# Mutating a minibinder against an HD domain-containing protein

The target is an HD domain-containing protein from Bacillota.

Target sequence: MRNTNIIYELPFIQAHLEELDSLEATRIYCRHNLEHFLSVARICYTLCLEQKVNIPKDLIYTTALLHDLGRVEEIKHGTSHDHASVDLAIQALTYTDYTAEEQASILKAIGNHRGRDVATTDDTFVQLFKQADNLSRDCYNCRVRDLCKWSDERKNLHIKY

Starting binder sequence: MSLMARVRRAVRNPRALRRFLRILRKLIGRGASEAGLAIVARFYIEFKERQNREEARASGRSQ

Backbone model:
């Protein structure tokens, strides 16, 4: 997890993590914090192992750490968080030893994790990352489940990962 | 049109453009192939073109 730890320790990444926690302090719905990011990473890696998809663990965790940090810019300035997260990731990736192909995979997953353009991607990692992001939500234990916008089909009403 | 000309056209924010050019220069310095650089650049062009389209639609909603 060399590259993930390099990114985690970057001052501007630490600042984004702290600011996001502060900006979401009164949020009653699912929050976006390090615990969530690591949950997404663990689930995505588990899906890869189950489906025998060979994606490096470090790459998965880097993607998860970065994928929603742009919510800081979204809350403050209205920028879409996937766009802001891609721009932040480009900055952070300059400190890593990821290859160009690995960086492209990370950026693609971050830029497409919301599923709005479902028909435009058949990239296996993007699909698994989107699944992991959805599966990370503990709807079966959520106090505001009945207020949530997600349909019952979309909600995780049983423990799966 | 070259990939670099496409990048400069698609990336409207000068700070974002400078950051992206920095990542490409670092990849070149580490010996990235022309094919590897093209993969990263093509993704970013397509992503910024999508962002530009989404921003145009959002401004149409301000009525």
């Amino acid at each position: 997890m060399r590259n993930t730890n390099i990114i985690y320790e970057l001052p501007f990444i630490q600042a984004h993590l702290e600011e996001l926690d502060s900006l979401e302090a009164t949020r009653i719905y699912c929050r976006h914090n390090l615990e969530h990011f690591l949950s997404v990473a663990r689930i995505c890696y588990t899906l890869c192992l189950e489906q025998k998809v060979n994606i490096p663990k470090d790459l998965i965790y880097t993607t998860a750490l970065l994928h929603d940090l742009g919510r800081v810019e979204e809350i403050k300035h209205g920028t879409s968080h996937d766009h802001a997260s891609v721009d932040l990731a480009i900055q952070a990736l300059t400190y890593t030893d990821y290859t160009a192909e690995e960086q492209a995979s990370i950026l693609k997953a971050i830029g497409n994790h919301r599923g709005r353009d479902v028909a435009t991607t058949d990239d296996t990692f993007v699909q698994l990352f989107k699944q992991a992001d959805n599966l990370s939500r503990d709807c079966y234990n959520c106090r505001v489940r009945d207020l949530c916008k997600w349909s019952d089909e979309r909600k995780n009403l049983h423990i799966k990962y | 049109m070259s990939l670099m000309a496409r990048v400069r056209r698609a990336v409207r924010n000068p700070r974002a453009l400078r950051r992206f050019l920095r990542i490409l220069r670092k990849l070149i310095g580490r010996g990235a192939s022309e094919a590897g650089l093209a993969i990263v650049a093509r993704f970013y062009i397509e992503f910024k073109e999508r962002q530009n389209r989404e921003e145009a639609r959002a401004s149409g909603r301000s009525q």

All structures and binding effects described here come from calculation, not experiment.

## 1. R30Q and F47Y

The starting binder is the first incumbent. Its R30, on helix 2, hydrogen-bonds to the target's loop backbone at T96 and Y98, while its F47, on helix 3, rests against target H83, V86 and G111.

Predicted affinity decreases, and the mutant has no reliable binding pose. Glutamine may be too short for the loop, or tyrosine's hydroxyl hard to accommodate.

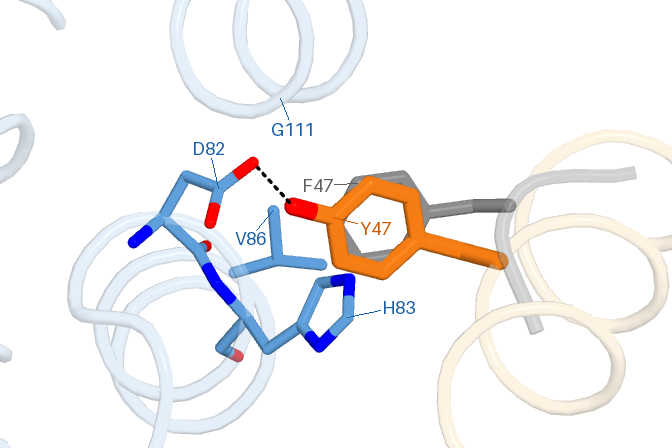
F47Y, with the old side chain gray, the new one orange, and target D82, H83, V86 and G111 blue. Throughout, dashed lines are the polar contacts of just the one model drawn; a bond that most other predictions lack is treated as absent in the text.

## 2. K26V and F47Y

F47Y now accompanies a mutation of helix 2's K26, which lies against target T94 and hydrogen-bonds to its backbone.

The calculation disfavors this pair and leaves its placement uncertain. Suspicion falls on the shared F47Y, although valine also cannot make lysine's hydrogen bond.

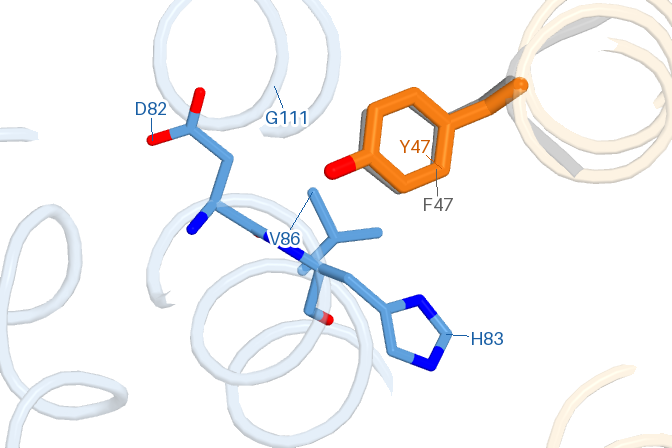
F47Y beside target D82, H83, V86 and G111.

## 3. F20Y, K26N and L27T

Along binder helix 2, F20, K26 and L27 meet target I90, T94 and A100, respectively.

The predicted loss is large, and no dependable complex emerges. Adding hydroxyls at two nonpolar contacts plausibly makes them costlier to bury.

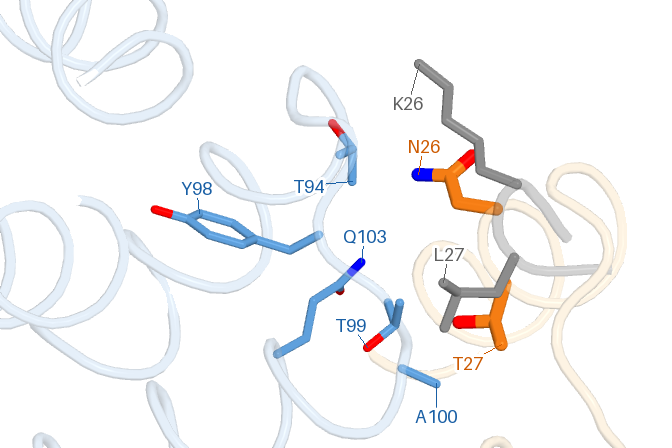
L27T and K26N near target T94, A100 and Q103.

## 4. R19I, V40L and R42E

On helix 2, R19 contacts target Q91. On helix 3, V40 sits against target A100 and A104, while R42 has no lasting partner.

Predicted affinity increases greatly, and this mutant becomes the incumbent. I19 reaches target I90 as well as Q91, L40 meets target Q103 and A104, and binder S33 gains a hydrogen bond to target E101. E42 stays unengaged. Better nonpolar packing is a likely explanation, but no single mutation can take the credit.

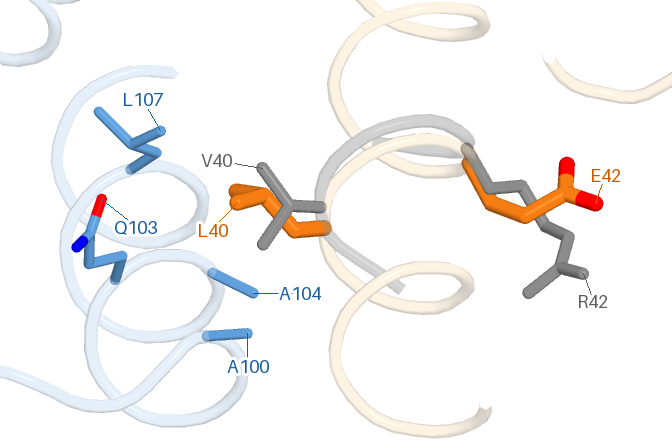
V40L and R42E, with target A100, Q103, A104 and L107.

## 5. F47L and Q51E

Binder F47 covers target H83, V86 and G111, and Q51, one turn along helix 3, also leans on that histidine.

This mutant is predicted to bind much worse. L47 trades target H83 for L107, while E51 keeps its contact. Hydrogen bonds from binder S33 to target E101 and binder Y44 to target D87 disappear, suggesting that the aromatic ring may help seat the whole helix.

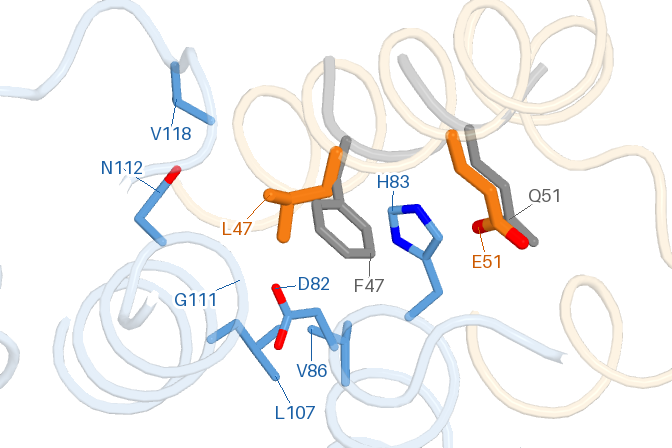
F47L and Q51E among target H83, V86, L107 and G111.

## 6. I39G, L40G and F43Y

In helix 3, I39 grazes target E101, A104 and K108, L40 contacts target Q103 and A104, and F43 lies across target L107 and K108.

These mutations are expected to hurt badly, and the binder cannot be placed reliably. Two glycines probably both remove packing and loosen the helix.

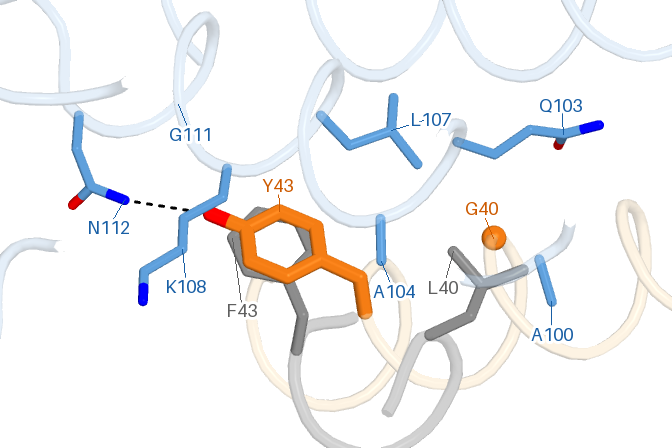
F43Y and L40G facing target Q103, A104, L107 and K108.

## 7. L27V and Q51N

Two binder side chains shorten: L27, against target A100, and Q51, against target H83.

Predicted affinity falls sharply. Both replacements keep their partners, and binder K26 and L40 even add packing, but binder E54 loses its hydrogen bond to target H83. These contacts do not readily explain so large a loss.

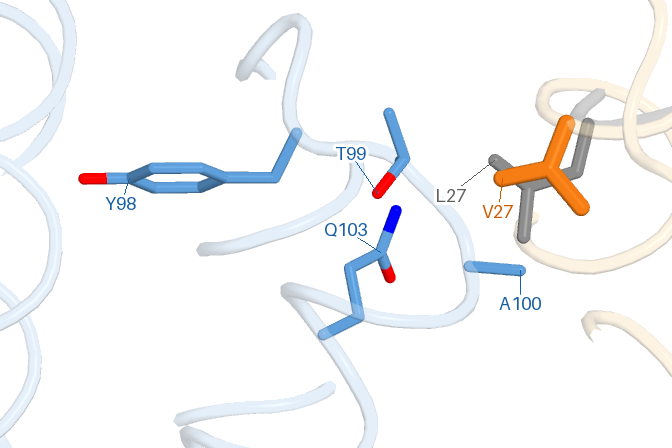
L27V beside target Y98, T99, A100 and Q103.

## 8. G36Y, F43W and Y44V

On helix 3, G36 skims target A100 and E101, and F43 meets target L107 and K108. Binder Y44 contacts target I90 and hydrogen-bonds to D87.

The calculation strongly disfavors the mutant and gives no trustworthy pose. Valine cannot supply tyrosine's hydrogen bond, and the bulkier residues at 36 and 43 may crowd the interface.

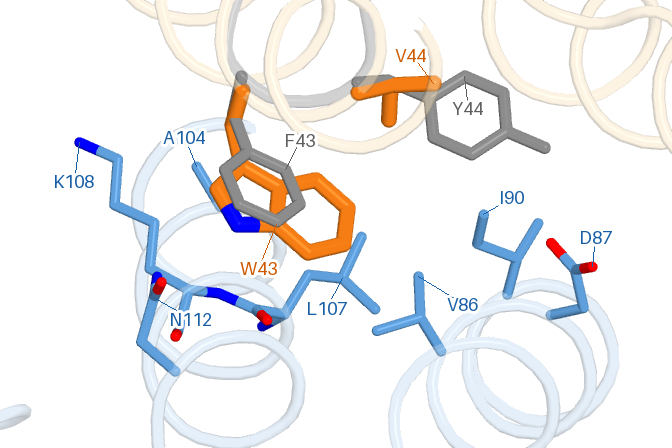
F43W and Y44V laid onto the incumbent's pose, near target D87, I90, L107 and K108.

## 9. L40K and F43W

Binder L40, against target Q103 and A104, takes a charge, and binder F43, against target L107 and K108, again grows.

A large predicted loss follows, with the pose unresolved. Burying lysine or fitting tryptophan could each be responsible.

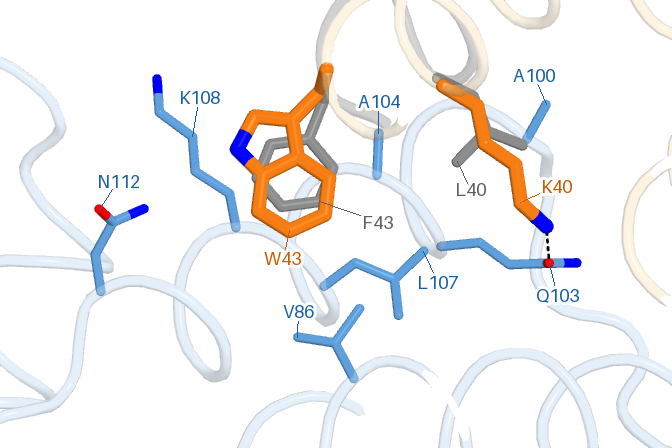
F43W and L40K with target Q103, A104, L107 and K108.

## 10. K48T, R50Y and E54M

Late in helix 3, K48 forms a salt bridge with target D87. R50 hydrogen-bonds to target N112 and the G111 backbone, and E54 to target H83.

Binding is predicted to be far weaker. T48 and M54 make no stable contact, and Y50 lies against target H113 and R116 instead. The new packing apparently cannot repay the lost polar bonds.

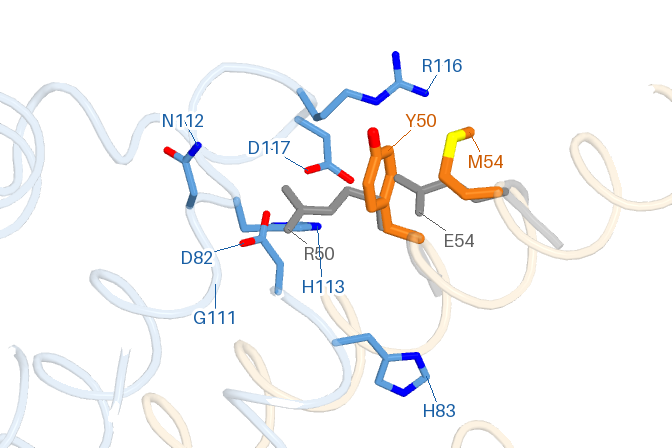
R50Y and E54M near target H83, G111, N112, H113 and R116.

## 11. F20A, K26R and Q51R

Binder F20 touches target I90, K26 bonds to the backbone of target T94, and Q51 adjoins target H83.

Predicted affinity decreases steeply. A20 loses contact and R26 only brushes target T94, while R51 stays against the histidine. A looser hold by helix 2 seems the likeliest cause.

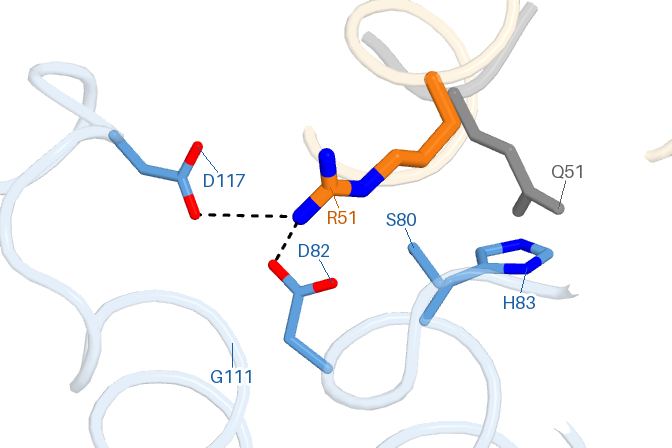
Q51R beside target S80, D82 and H83.

## 12. L27Q, R30Q and G36L

Binder L27 rests on target A100, which binder G36 lightly touches. R30 holds the target's loop at T96, D97 and Y98.

This combination is heavily disfavored by the calculation, with no clear binding arrangement. Added polarity at 27, shorter reach at 30 and crowding at 36 are all candidates.

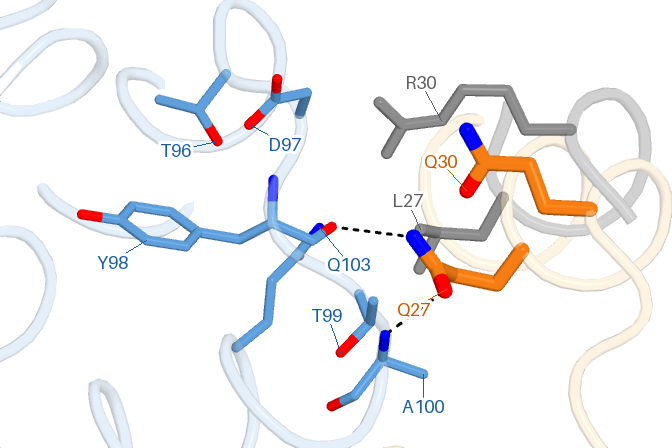
L27Q and R30Q along target T96, D97, Y98 and A100.

## 13. K26S, L27P and L37E

K26 bonds to the backbone of target T94. Binder L27 contacts target A100, as does helix 3's L37, marginally.

The mutant is predicted to bind far worse, and its position is uncertain. Proline lacks a backbone amide hydrogen and may distort helix 2.

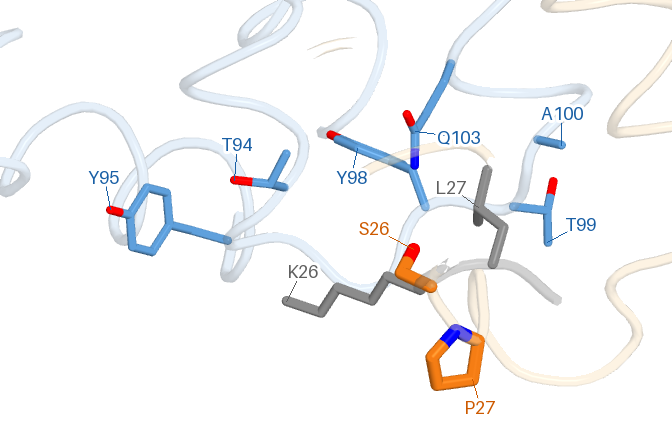
L27P and K26S near target T94, Y98 and A100.

## 14. L37K and L40F

Both mutations replace helix 3 leucines: L37 at the fringe of target A100, and L40 against target Q103 and A104.

The result is a large predicted loss without a settled pose. Phenylalanine may be too bulky here, or L37 may support the binder's own fold.

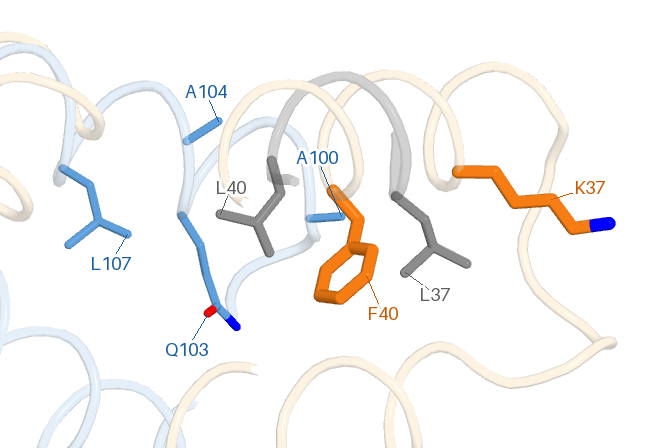
L40F and L37K overlaid on the incumbent's pose, with target A100, Q103, A104 and L107.

## 15. R30K and L37N

Binder R30 hydrogen-bonds to the backbone of target T96 and Y98, while L37 just reaches target A100.

The pair is expected to hurt greatly, and no reliable complex is found. Lysine keeps the charge but lacks arginine's branched array of hydrogen-bond donors, which may matter. Asparagine could also weaken helix 3.

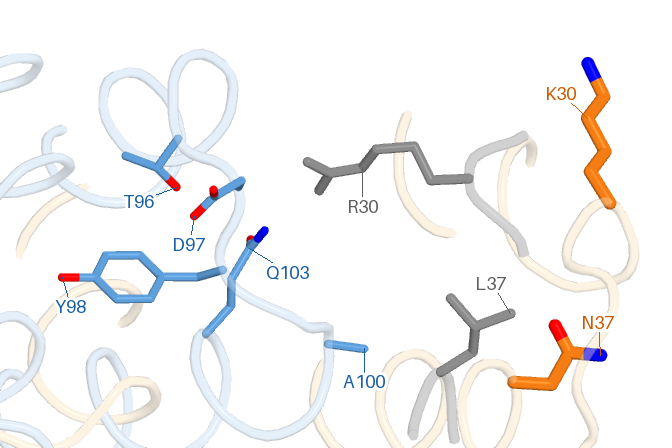
R30K and L37N set onto the incumbent's pose, near target T96, D97, Y98 and A100.

## 16. I23A and E34P

Helix 2's I23 sits against target I90 and T94. E34, early in helix 3, has no consistent target contact.

Predicted affinity increases, and both mutations pass into the new incumbent. A23 only grazes the same partners and P34 has none, but binder K26 gains packing against target T94, and binder L27 against target Q103. Alanine may let helix 2 settle closer, or proline may steady the start of helix 3; their effects are not separated.

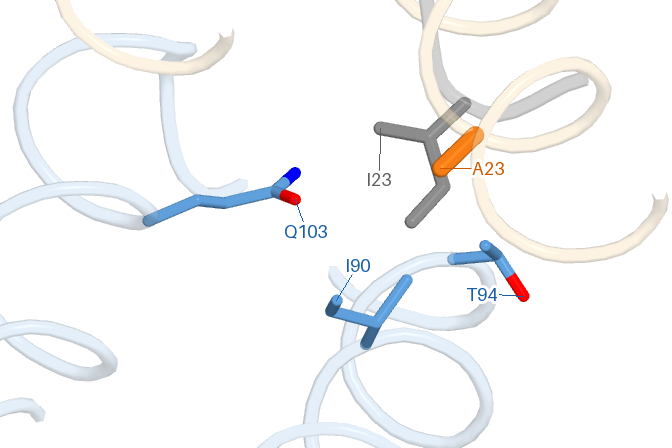
I23A facing target I90, T94 and Q103.

## 17. A32G, F43V and E54L

A32, in a binder loop, brushes target A100. F43 lies on target L107 and K108, and E54 hydrogen-bonds to target H83.

Much worse binding is predicted, and the pose shifts. V43 keeps its partners, G32 loses contact, and L54 merely skims the histidine. A smaller packing surface and the missing hydrogen bond may both contribute.

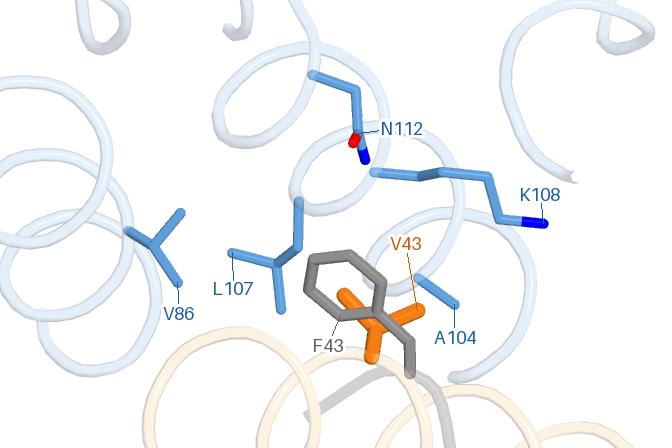
F43V beside target A104, L107 and K108.

## 18. A23S, R30Y and I39Y

Binder A23 lightly contacts target I90 and T94, as I39 does target E101, A104 and K108. R30 now bonds to the backbone of target T96, D97 and Y98.

Predicted affinity drops greatly, leaving no credible pose. Tyrosine probably cannot reproduce arginine's bonds, though the other mutations may share the blame.

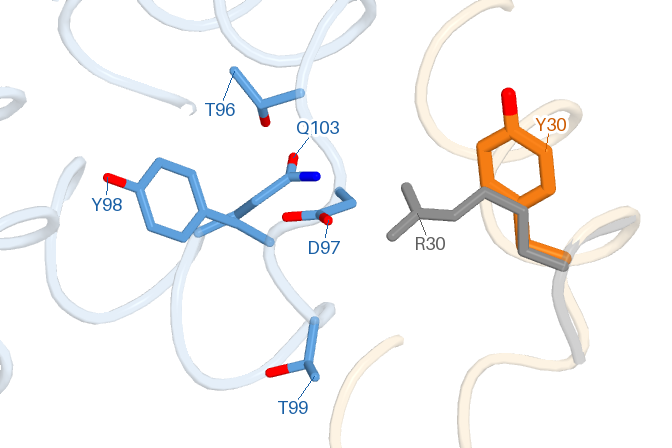
R30Y beside target T96, D97 and Y98.

## 19. I19L and Q51E

Binder I19 contacts target I90 and Q91, and binder Q51 rests against target H83.

Predicted affinity is essentially unchanged, so the incumbent stays. L19 retains only target Q91, and E51 still meets the histidine. This apparent tolerance of Q51E points toward F47L as the main problem in mutant 5.

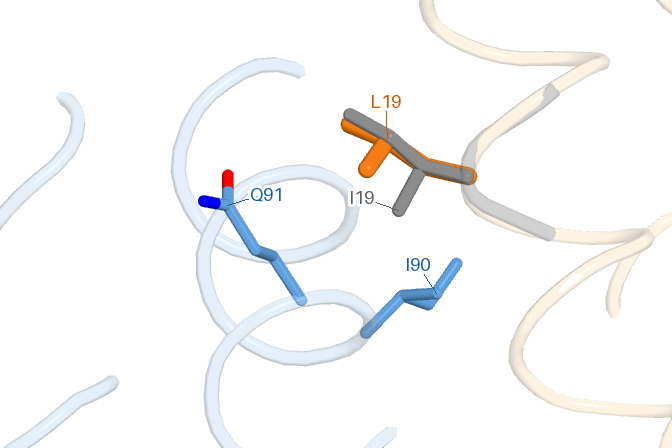
I19L with target I90 and Q91.

## What this target wants from a binder

The best design is mutant 16, which carries R19I, I23A, E34P, V40L and R42E. It has a confidently modelled interface and is predicted to bind far better than the start.

Final binder sequence: MSLMARVRRAVRNPRALRIFLRALRKLIGRGASPAGLAILAEFYIEFKERQNREEARASGRSQ

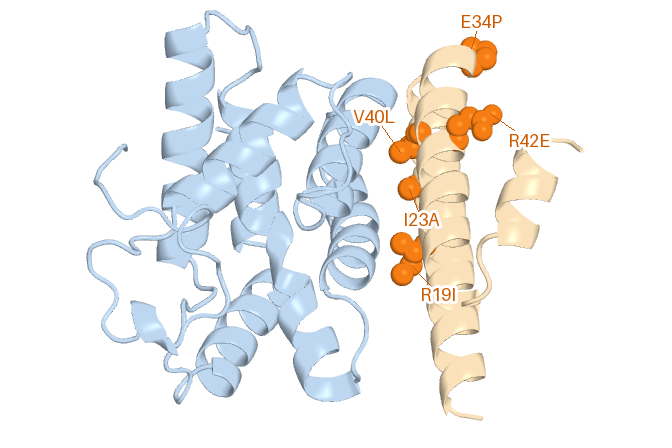
The final complex, with the target pale blue, the binder pale orange, and side chains that differ from the start as orange spheres.

Because mutations come in groups, preferences at single positions are inferences. On binder helix 2, the predictions favor nonpolar residues facing target I90, Q91 and A100: isoleucine or leucine at 19, phenylalanine at 20 and leucine at 27, with alanine sufficient at 23. On helix 3, they favor leucine at 40 against target Q103 and A104, and phenylalanines at 43 and 47 against target L107, K108, H83 and V86.

They also favor keeping the polar links: binder K26 beside target T94, R30 on the target's loop backbone, Y44 and K48 with target D87, R50 with target D82, G111 and N112, and E54 with target H83. Binder position 51 appears to accept glutamine or glutamate.

The predictions argue against removing these links, resizing or hydroxylating the phenylalanines, putting polar residues at 27, 37 or 40, adding bulk at 36, and placing glycine or proline at the helices' main contact positions.